Target, the flavoprotein alpha-component of sulfite reductase [NADPH] from Pseudomonadota (possibly a single domain): MHDTITILVATMSGTAEMLADDLADKLAGAGLTARVRRMDEIQAADIAPGLYLVCSSTYGVGEIPANGQALYDALQASRPDLDGVRYGVISLGDSLYPQTFCFGGRHFDELLAALGAQRIGTRLEHDTRSGRYPEDAAAEWLETWLPQASLAQPC

Starting design, a 71-residue minibinder: QTMREEQLEHFELKMEYLRERARQFGGERLAKPRRSMRIVAAMLERFLAVARANPGESPEALTELRGLLDF

The predicted pose of the binder on its target:
């Protein structure tokens, strides 16, 4: 496998970015190439066929963090065909707000799927009140996700 | 009052969480997210100081602050 995994980060306080950086290190240790990209640094046209991880916290009352809003709005407006895009989703939330728990990543999941992208595996929904660091939960999830991502390769 | 106390406690826990995470992650590669965590924690500290100095303050301000944070 010579695919690059692009990790798209939506965060306000920085927690999802720290998580994404940790994931990139773990993927590199497994012999995979990963790039971390903040969503405010990428345009809708930059999303080419390939393998992605969406790593997002949940803003306010269930919104996408502000740094991801422009990408989301551009995708929603232009509605590109994302056939060939494969992705996983890691979403952070807080169970004190159960009505909007982990909605940040859920919004991206629903939009990408509606545009023809293929979600690999389940969406990880991590509760920041769980007592676990998100890095530990994500590492455990990745053990299941990576084999599924390999099986879903388009060739 | 009890609802206000719960919201202030929740914001304090968020502040403490951000400071702990910023302290645990060193190195230049993570300097930017570490700085973001410290800035948000400092904002929460100042808000909490004002809220505690003004105990009759409306719960709308607390709801608005929640709407400006991520989790």

The site combined the target's loops around S13, T58–V61, D94–Y97 and R129 with a helical surface where M18 lay among the acidic E17, D21, D22, D25 and E135. The binder met it with three helices and a short C-terminal tail. All structures and outcomes described here were computed, and none was measured experimentally. Each step introduced mutations into the template, the best design so far, and was compared with it. Mutated residues always belong to the binder, and their contact partners to the target.

The first step was R35A+G67F+F71Q. R35 had no steady contact, G67 grazed the target's Y59 and G60, and the terminal F71 shared a backbone hydrogen bond with T58 while resting against G93, D94 and Y97. The variant was predicted to bind worse. It could not be placed reliably on the target, leaving no contacts to explain why.

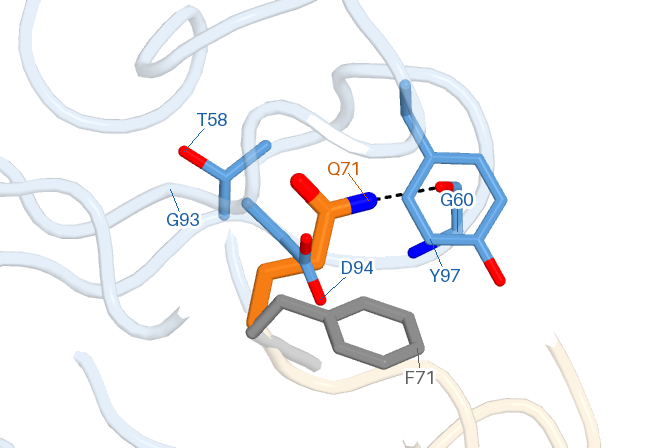
F71Q beside target T58, G93, D94 and Y97, with the old side chain gray, the new one orange and the target's residues blue. Each close-up shows one of several predicted models, with close polar atoms joined by dashes; some don't hold up in repeat predictions, and the text doesn't count them.

In K32P+R34K+R66K, K32 had lain against the like-charged target R38, R34 against M18, and R66 against V61 and Y97. Predicted binding was worse, with no dependable pose. Proline lacks a backbone amide hydrogen and, placed beside the binder's P33, may have distorted helix 2, although either lysine could also have contributed.

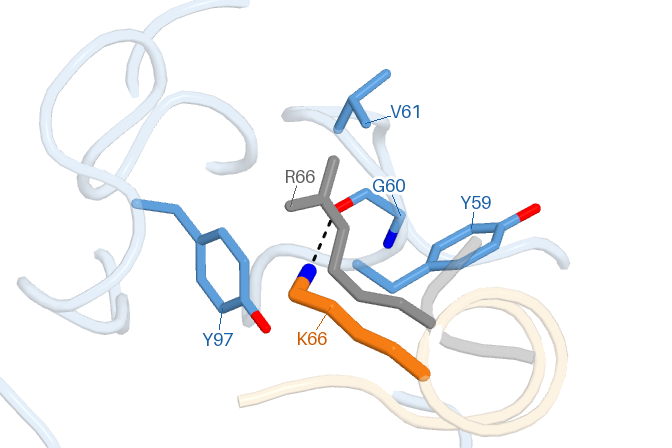
R66K near target V61 and Y97.

Y17V+R21Y+K32Y changed that lysine again, along with two helix 1 residues. Y17 brushed the target's T15 and P134, while R21 touched Y133 and formed a salt bridge with E135. This design was also predicted to bind worse, and its position was uncertain. Losing a positive charge opposite E135 was one plausible cause.

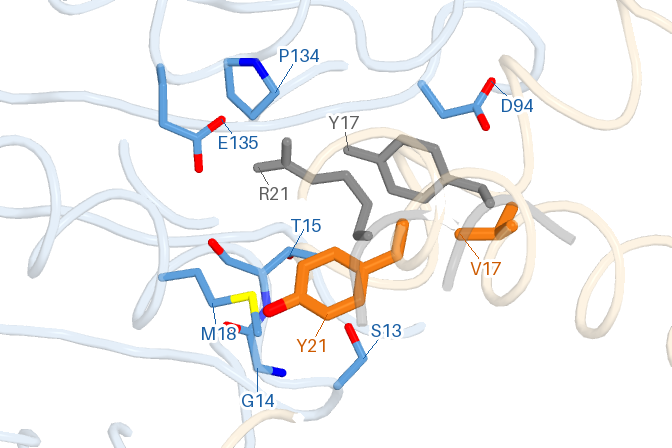
R21Y and Y17V, overlaid on the template's pose, near target T15, M18, P134 and E135.

F11Y+P33A+G67F altered one residue in each helix. F11 had no steady partner, P33 sat against the target's G14, E17 and M18, and G67 only skirted Y59 and G60. The variant was predicted to bind far better and became the template. Y11 remained out of contact, A33 touched only M18, and F67 lay against V61 with a backbone hydrogen bond to Y59. Helix 1 gained contacts with target L96, Y97 and R129. Alanine probably regularized helix 2 and phenylalanine supplied a hydrophobic surface, but their contributions were not separated.

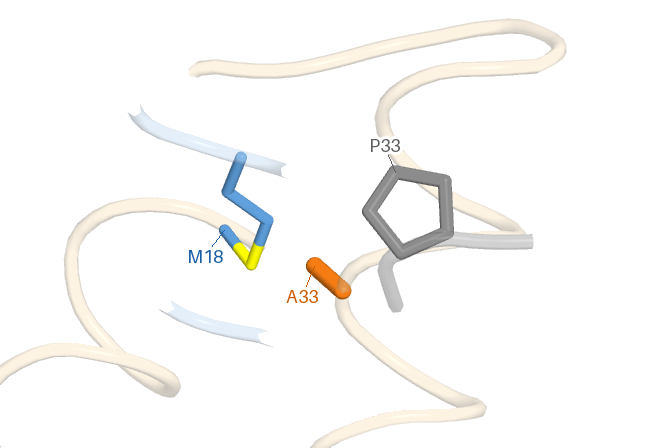
P33A beside target M18, with the earlier binder overlaid on the new pose.

Next came E6A+Y17W+R21K. In the new template, E6 touched target L96 and held R129 by a salt bridge and a backbone hydrogen bond. Y17 lay against T15 and Y133–E135, hydrogen-bonding to E135, and R21 contacted M18 and Y133 while pairing with E135. The prediction was for far worse binding, without a credible pose. Tryptophan and lysine may have failed to reproduce the geometry with which tyrosine and arginine jointly held E135.

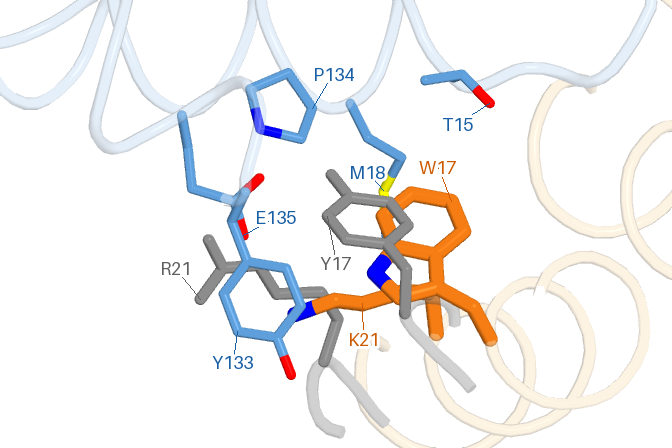
Y17W and R21K near target M18, Y133, P134 and E135.

R21W+V40T+L69V replaced the same arginine, together with V40, at the margin of target S13, and L69, which touched Y97 and shared a backbone hydrogen bond with G60. It was predicted to bind worse. W21 lay against M18 and D22 but lost the E135 salt bridge, T40 remained peripheral, and V69 kept the backbone bond while losing Y97. An uncharged ring probably suited the acidic surface poorly, though the lost Y97 contact may also have mattered.

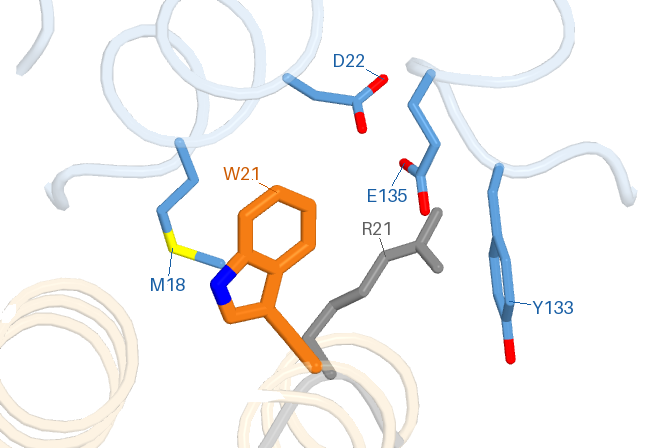
R21W near target M18, D22, Y133 and E135.

In L18M+R29A+F71K, L18 had touched the target's T15 and M18, R29 had rested on D21 and paired with D25, and F71 had lain among T58, G93, D94 and Y97. Far worse binding was predicted. The methionine and lysine kept their predecessors' contacts, adding G14 and a hydrogen bond to the G60 backbone, respectively, whereas A29 touched nothing steadily. The missing D25 salt bridge was the likeliest cause, although helix 1 also lost contacts with target L96 and R129.

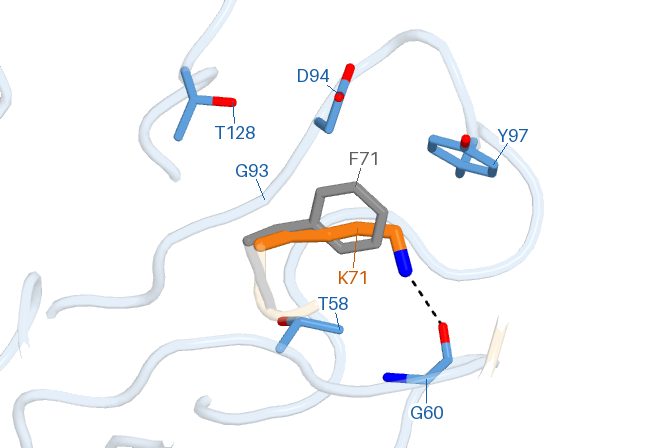
F71K among target T58, G60, G93, D94 and Y97.

L13A+A33P+F67G combined two reversions with shortening of L13, which touched target R129. A33 contacted M18, and F67 engaged Y59 and V61. The variant was predicted to bind far worse and had no reliable placement. This agreed with the idea that A33, F67 or both underlay the earlier gain, although L13A confounded the comparison.

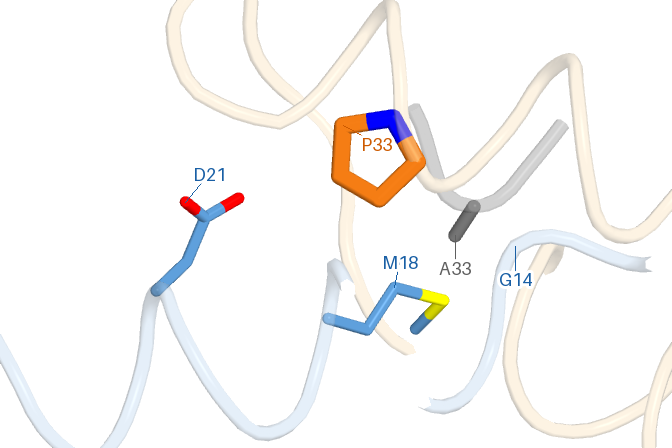
A33P, overlaid on the template's pose, near target G14, M18 and D21.

F25Y+A33L+V40E enlarged three residues: F25 at the edge of target M18, A33 against it, and V40 just within reach of S13. Predicted binding was again far worse, and no convincing pose emerged. Leucine may have crowded M18, or glutamate may have been ill suited to the approach to S13.

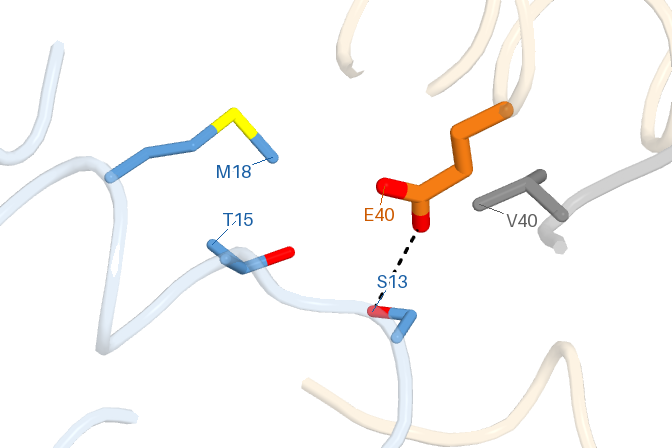
V40E near target S13, T15 and M18.

M3E+P59E+F71Q followed. M3 touched target L96, P59 in helix 3 had no steady partner, and F71 still occupied its place by T58, G93, D94 and Y97. This combination was predicted to bind better and was carried forward. E3 hydrogen-bonded to Y97, while E59 stayed out of contact. Q71 kept the T58 bond and added hydrogen bonds to the G60 backbone and, through its own backbone, to T128. An amide may suit these polar loops, and removing proline may have steadied helix 3. F71Q had also appeared in the first step, so it did not guarantee a gain.

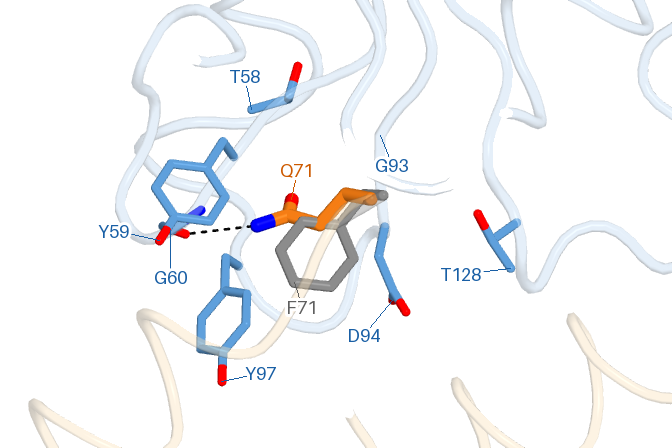
F71Q among target T58, G60, G93, D94 and T128.

L13E+Y17R+R21P fell entirely within helix 1. L13 touched the target's T128 and R129, Y17 covered T15, M18 and Y133–E135, and R21 lay against M18. Both Y17 and R21 bonded to E135. The design was predicted to bind far worse, with its pose unresolved. Proline probably disrupted the helix while also removing a salt bridge.

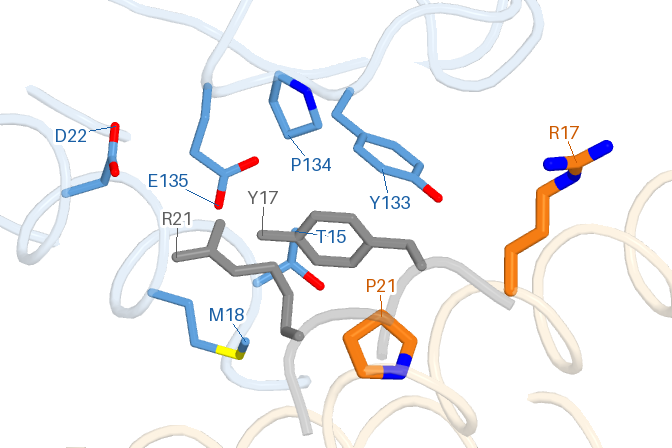
Y17R and R21P, overlaid on the template's pose, near target M18, Y133, P134 and E135.

L13R+A31R+F67G changed that leucine, the non-contacting A31, and F67, which lay against target V61. The outcome was far worse predicted binding. The binder shifted, R13 came close to the like-charged R129, and R31 found no partner. G67 kept the backbone bond to Y59 but lost V61. Charge repulsion and lost packing could each have contributed.

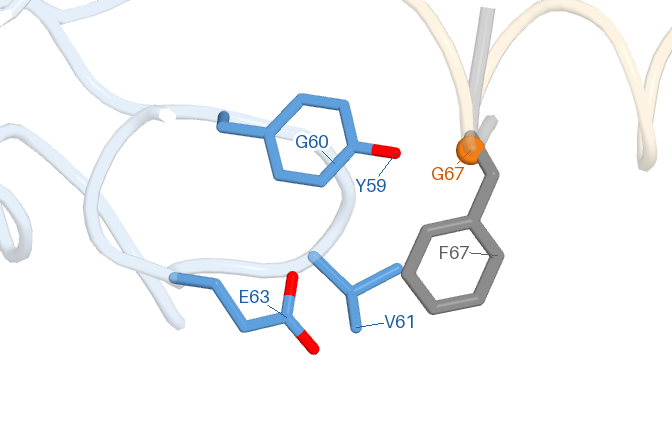
F67G near target Y59, G60 and V61.

In E6A+K32R+F67Y, E6 had touched target L96 and bonded to R129 through its backbone, K32 had formed salt bridges with E17 and D21, and F67 had engaged Y59 and V61. The variant was predicted to bind about equally well, and the template was retained. A6 preserved both contacts, suggesting that they did not need glutamate. R32 paired only with D21, while Y67 spread across Y59–V61 and hydrogen-bonded to E63. Gains and losses may have cancelled.

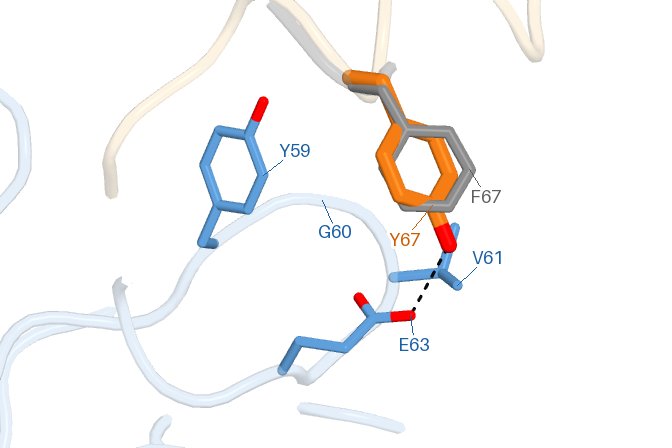
F67Y beside target Y59, G60, V61 and E63.

K14L+R21Y+R66F removed three positive charges. K14 hydrogen-bonded to target S13, R21 paired with E135, and R66 rested on V61 and Y97. The variant was predicted to bind far worse and could not be positioned with confidence. Uncharged replacements probably complemented this acidic site less well.

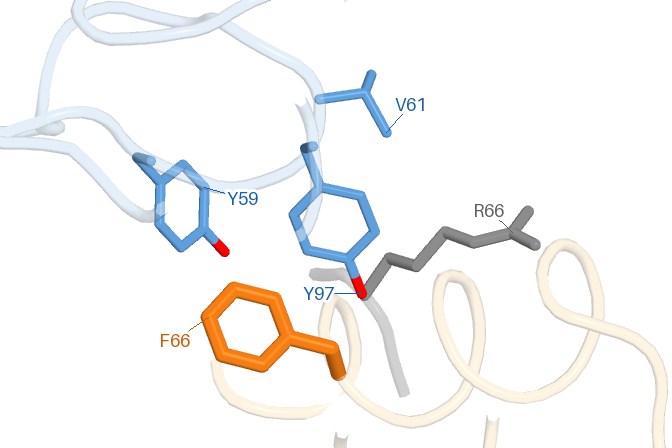
R66F, overlaid on the template's pose, near target Y59, V61 and Y97.

E3A+R29M+F67Y replaced E3, hydrogen-bonded to target Y97, R29, bonded to the D21 backbone and paired with D25, and F67, next to V61. Worse binding was predicted. A3 lost contact, M29 still touched D21 but made neither polar bond, and Y67 again reached E63. Because F67Y had been part of a neutral step, the lost bonds at positions 3 and 29 were the likelier explanation.

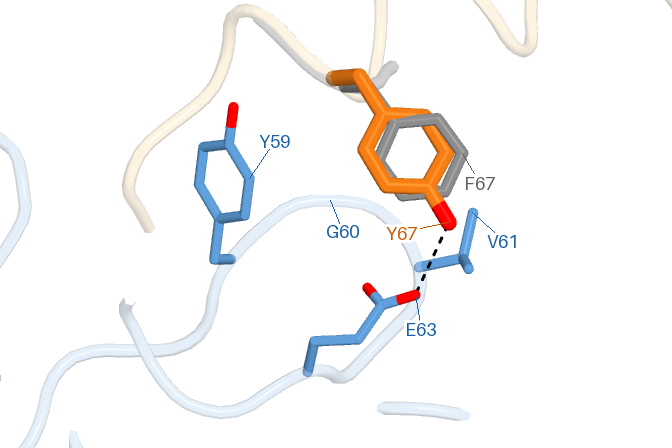
F67Y near target Y59, V61 and E63.

T2S+L13A+L69A shortened three side chains. T2 had no steady partner, L13 touched target T128 and R129, and L69 contacted Y97 and the G60 backbone. The variant was predicted to bind better and became the template. S2 and A13 made no steady contacts, and A69 kept both of leucine's. Elsewhere, salt bridges formed from binder E6 to R129 and from R21 to D22, while E9 lost its bridge to R129 and E3 and H10 lost hydrogen bonds. Smaller side chains may have let the binder settle differently, but the contacts did not clearly explain the gain.

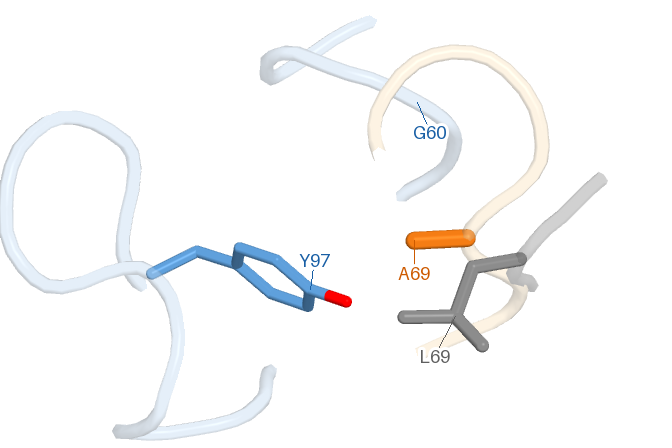
L69A beside target G60 and Y97.

This variant was the best overall. It carried T2S+M3E+F11Y+L13A+P33A+P59E+G67F+L69A+F71Q, had a confidently modelled interface, and was predicted to bind far better than the starting design.

Final design: QSEREEQLEHYEAKMEYLRERARQFGGERLAKARRSMRIVAAMLERFLAVARANPGESEEALTELRFLADQ

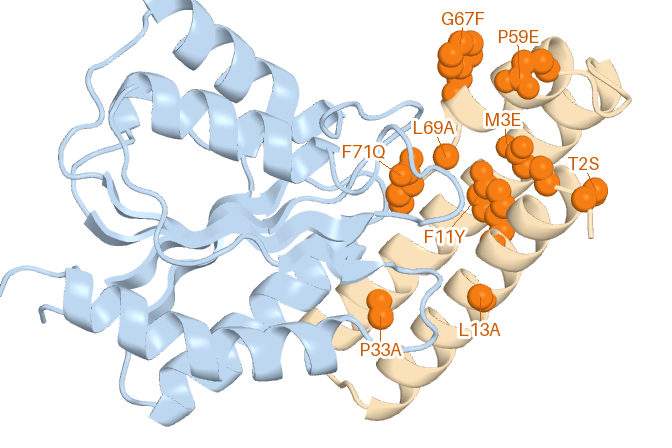
The final complex, with the target pale blue, the binder pale orange and side chains differing from the start shown as orange spheres.

Because mutations always came in groups, the preferences at individual positions remain inferences. The predictions favored positive charge facing the target's acidic surface: binder R21 against D22 and E135, R29 against D22 and D25, and lysine or arginine at 32 against D21. Every variant lacking R21 or R29 was predicted to bind worse, as was each lacking Y17, whose ring and hydroxyl engaged target Y133–E135. Along the target's loops, the predictions favored an aromatic residue at binder position 67 against V61, R66 against Y97, and a tail of A69, D70 and Q71 hydrogen-bonded to G60, S13 and T58, respectively. Binder E3, E6 and Q7 covered target L96, Y97 and R129, although alanine was tolerated at 6. Alanine was favored at 13, and at 33 near target M18. The features to avoid were proline within the binder's helices, bulk at 33, glycine at 67, and a positive charge at 13 facing target R129.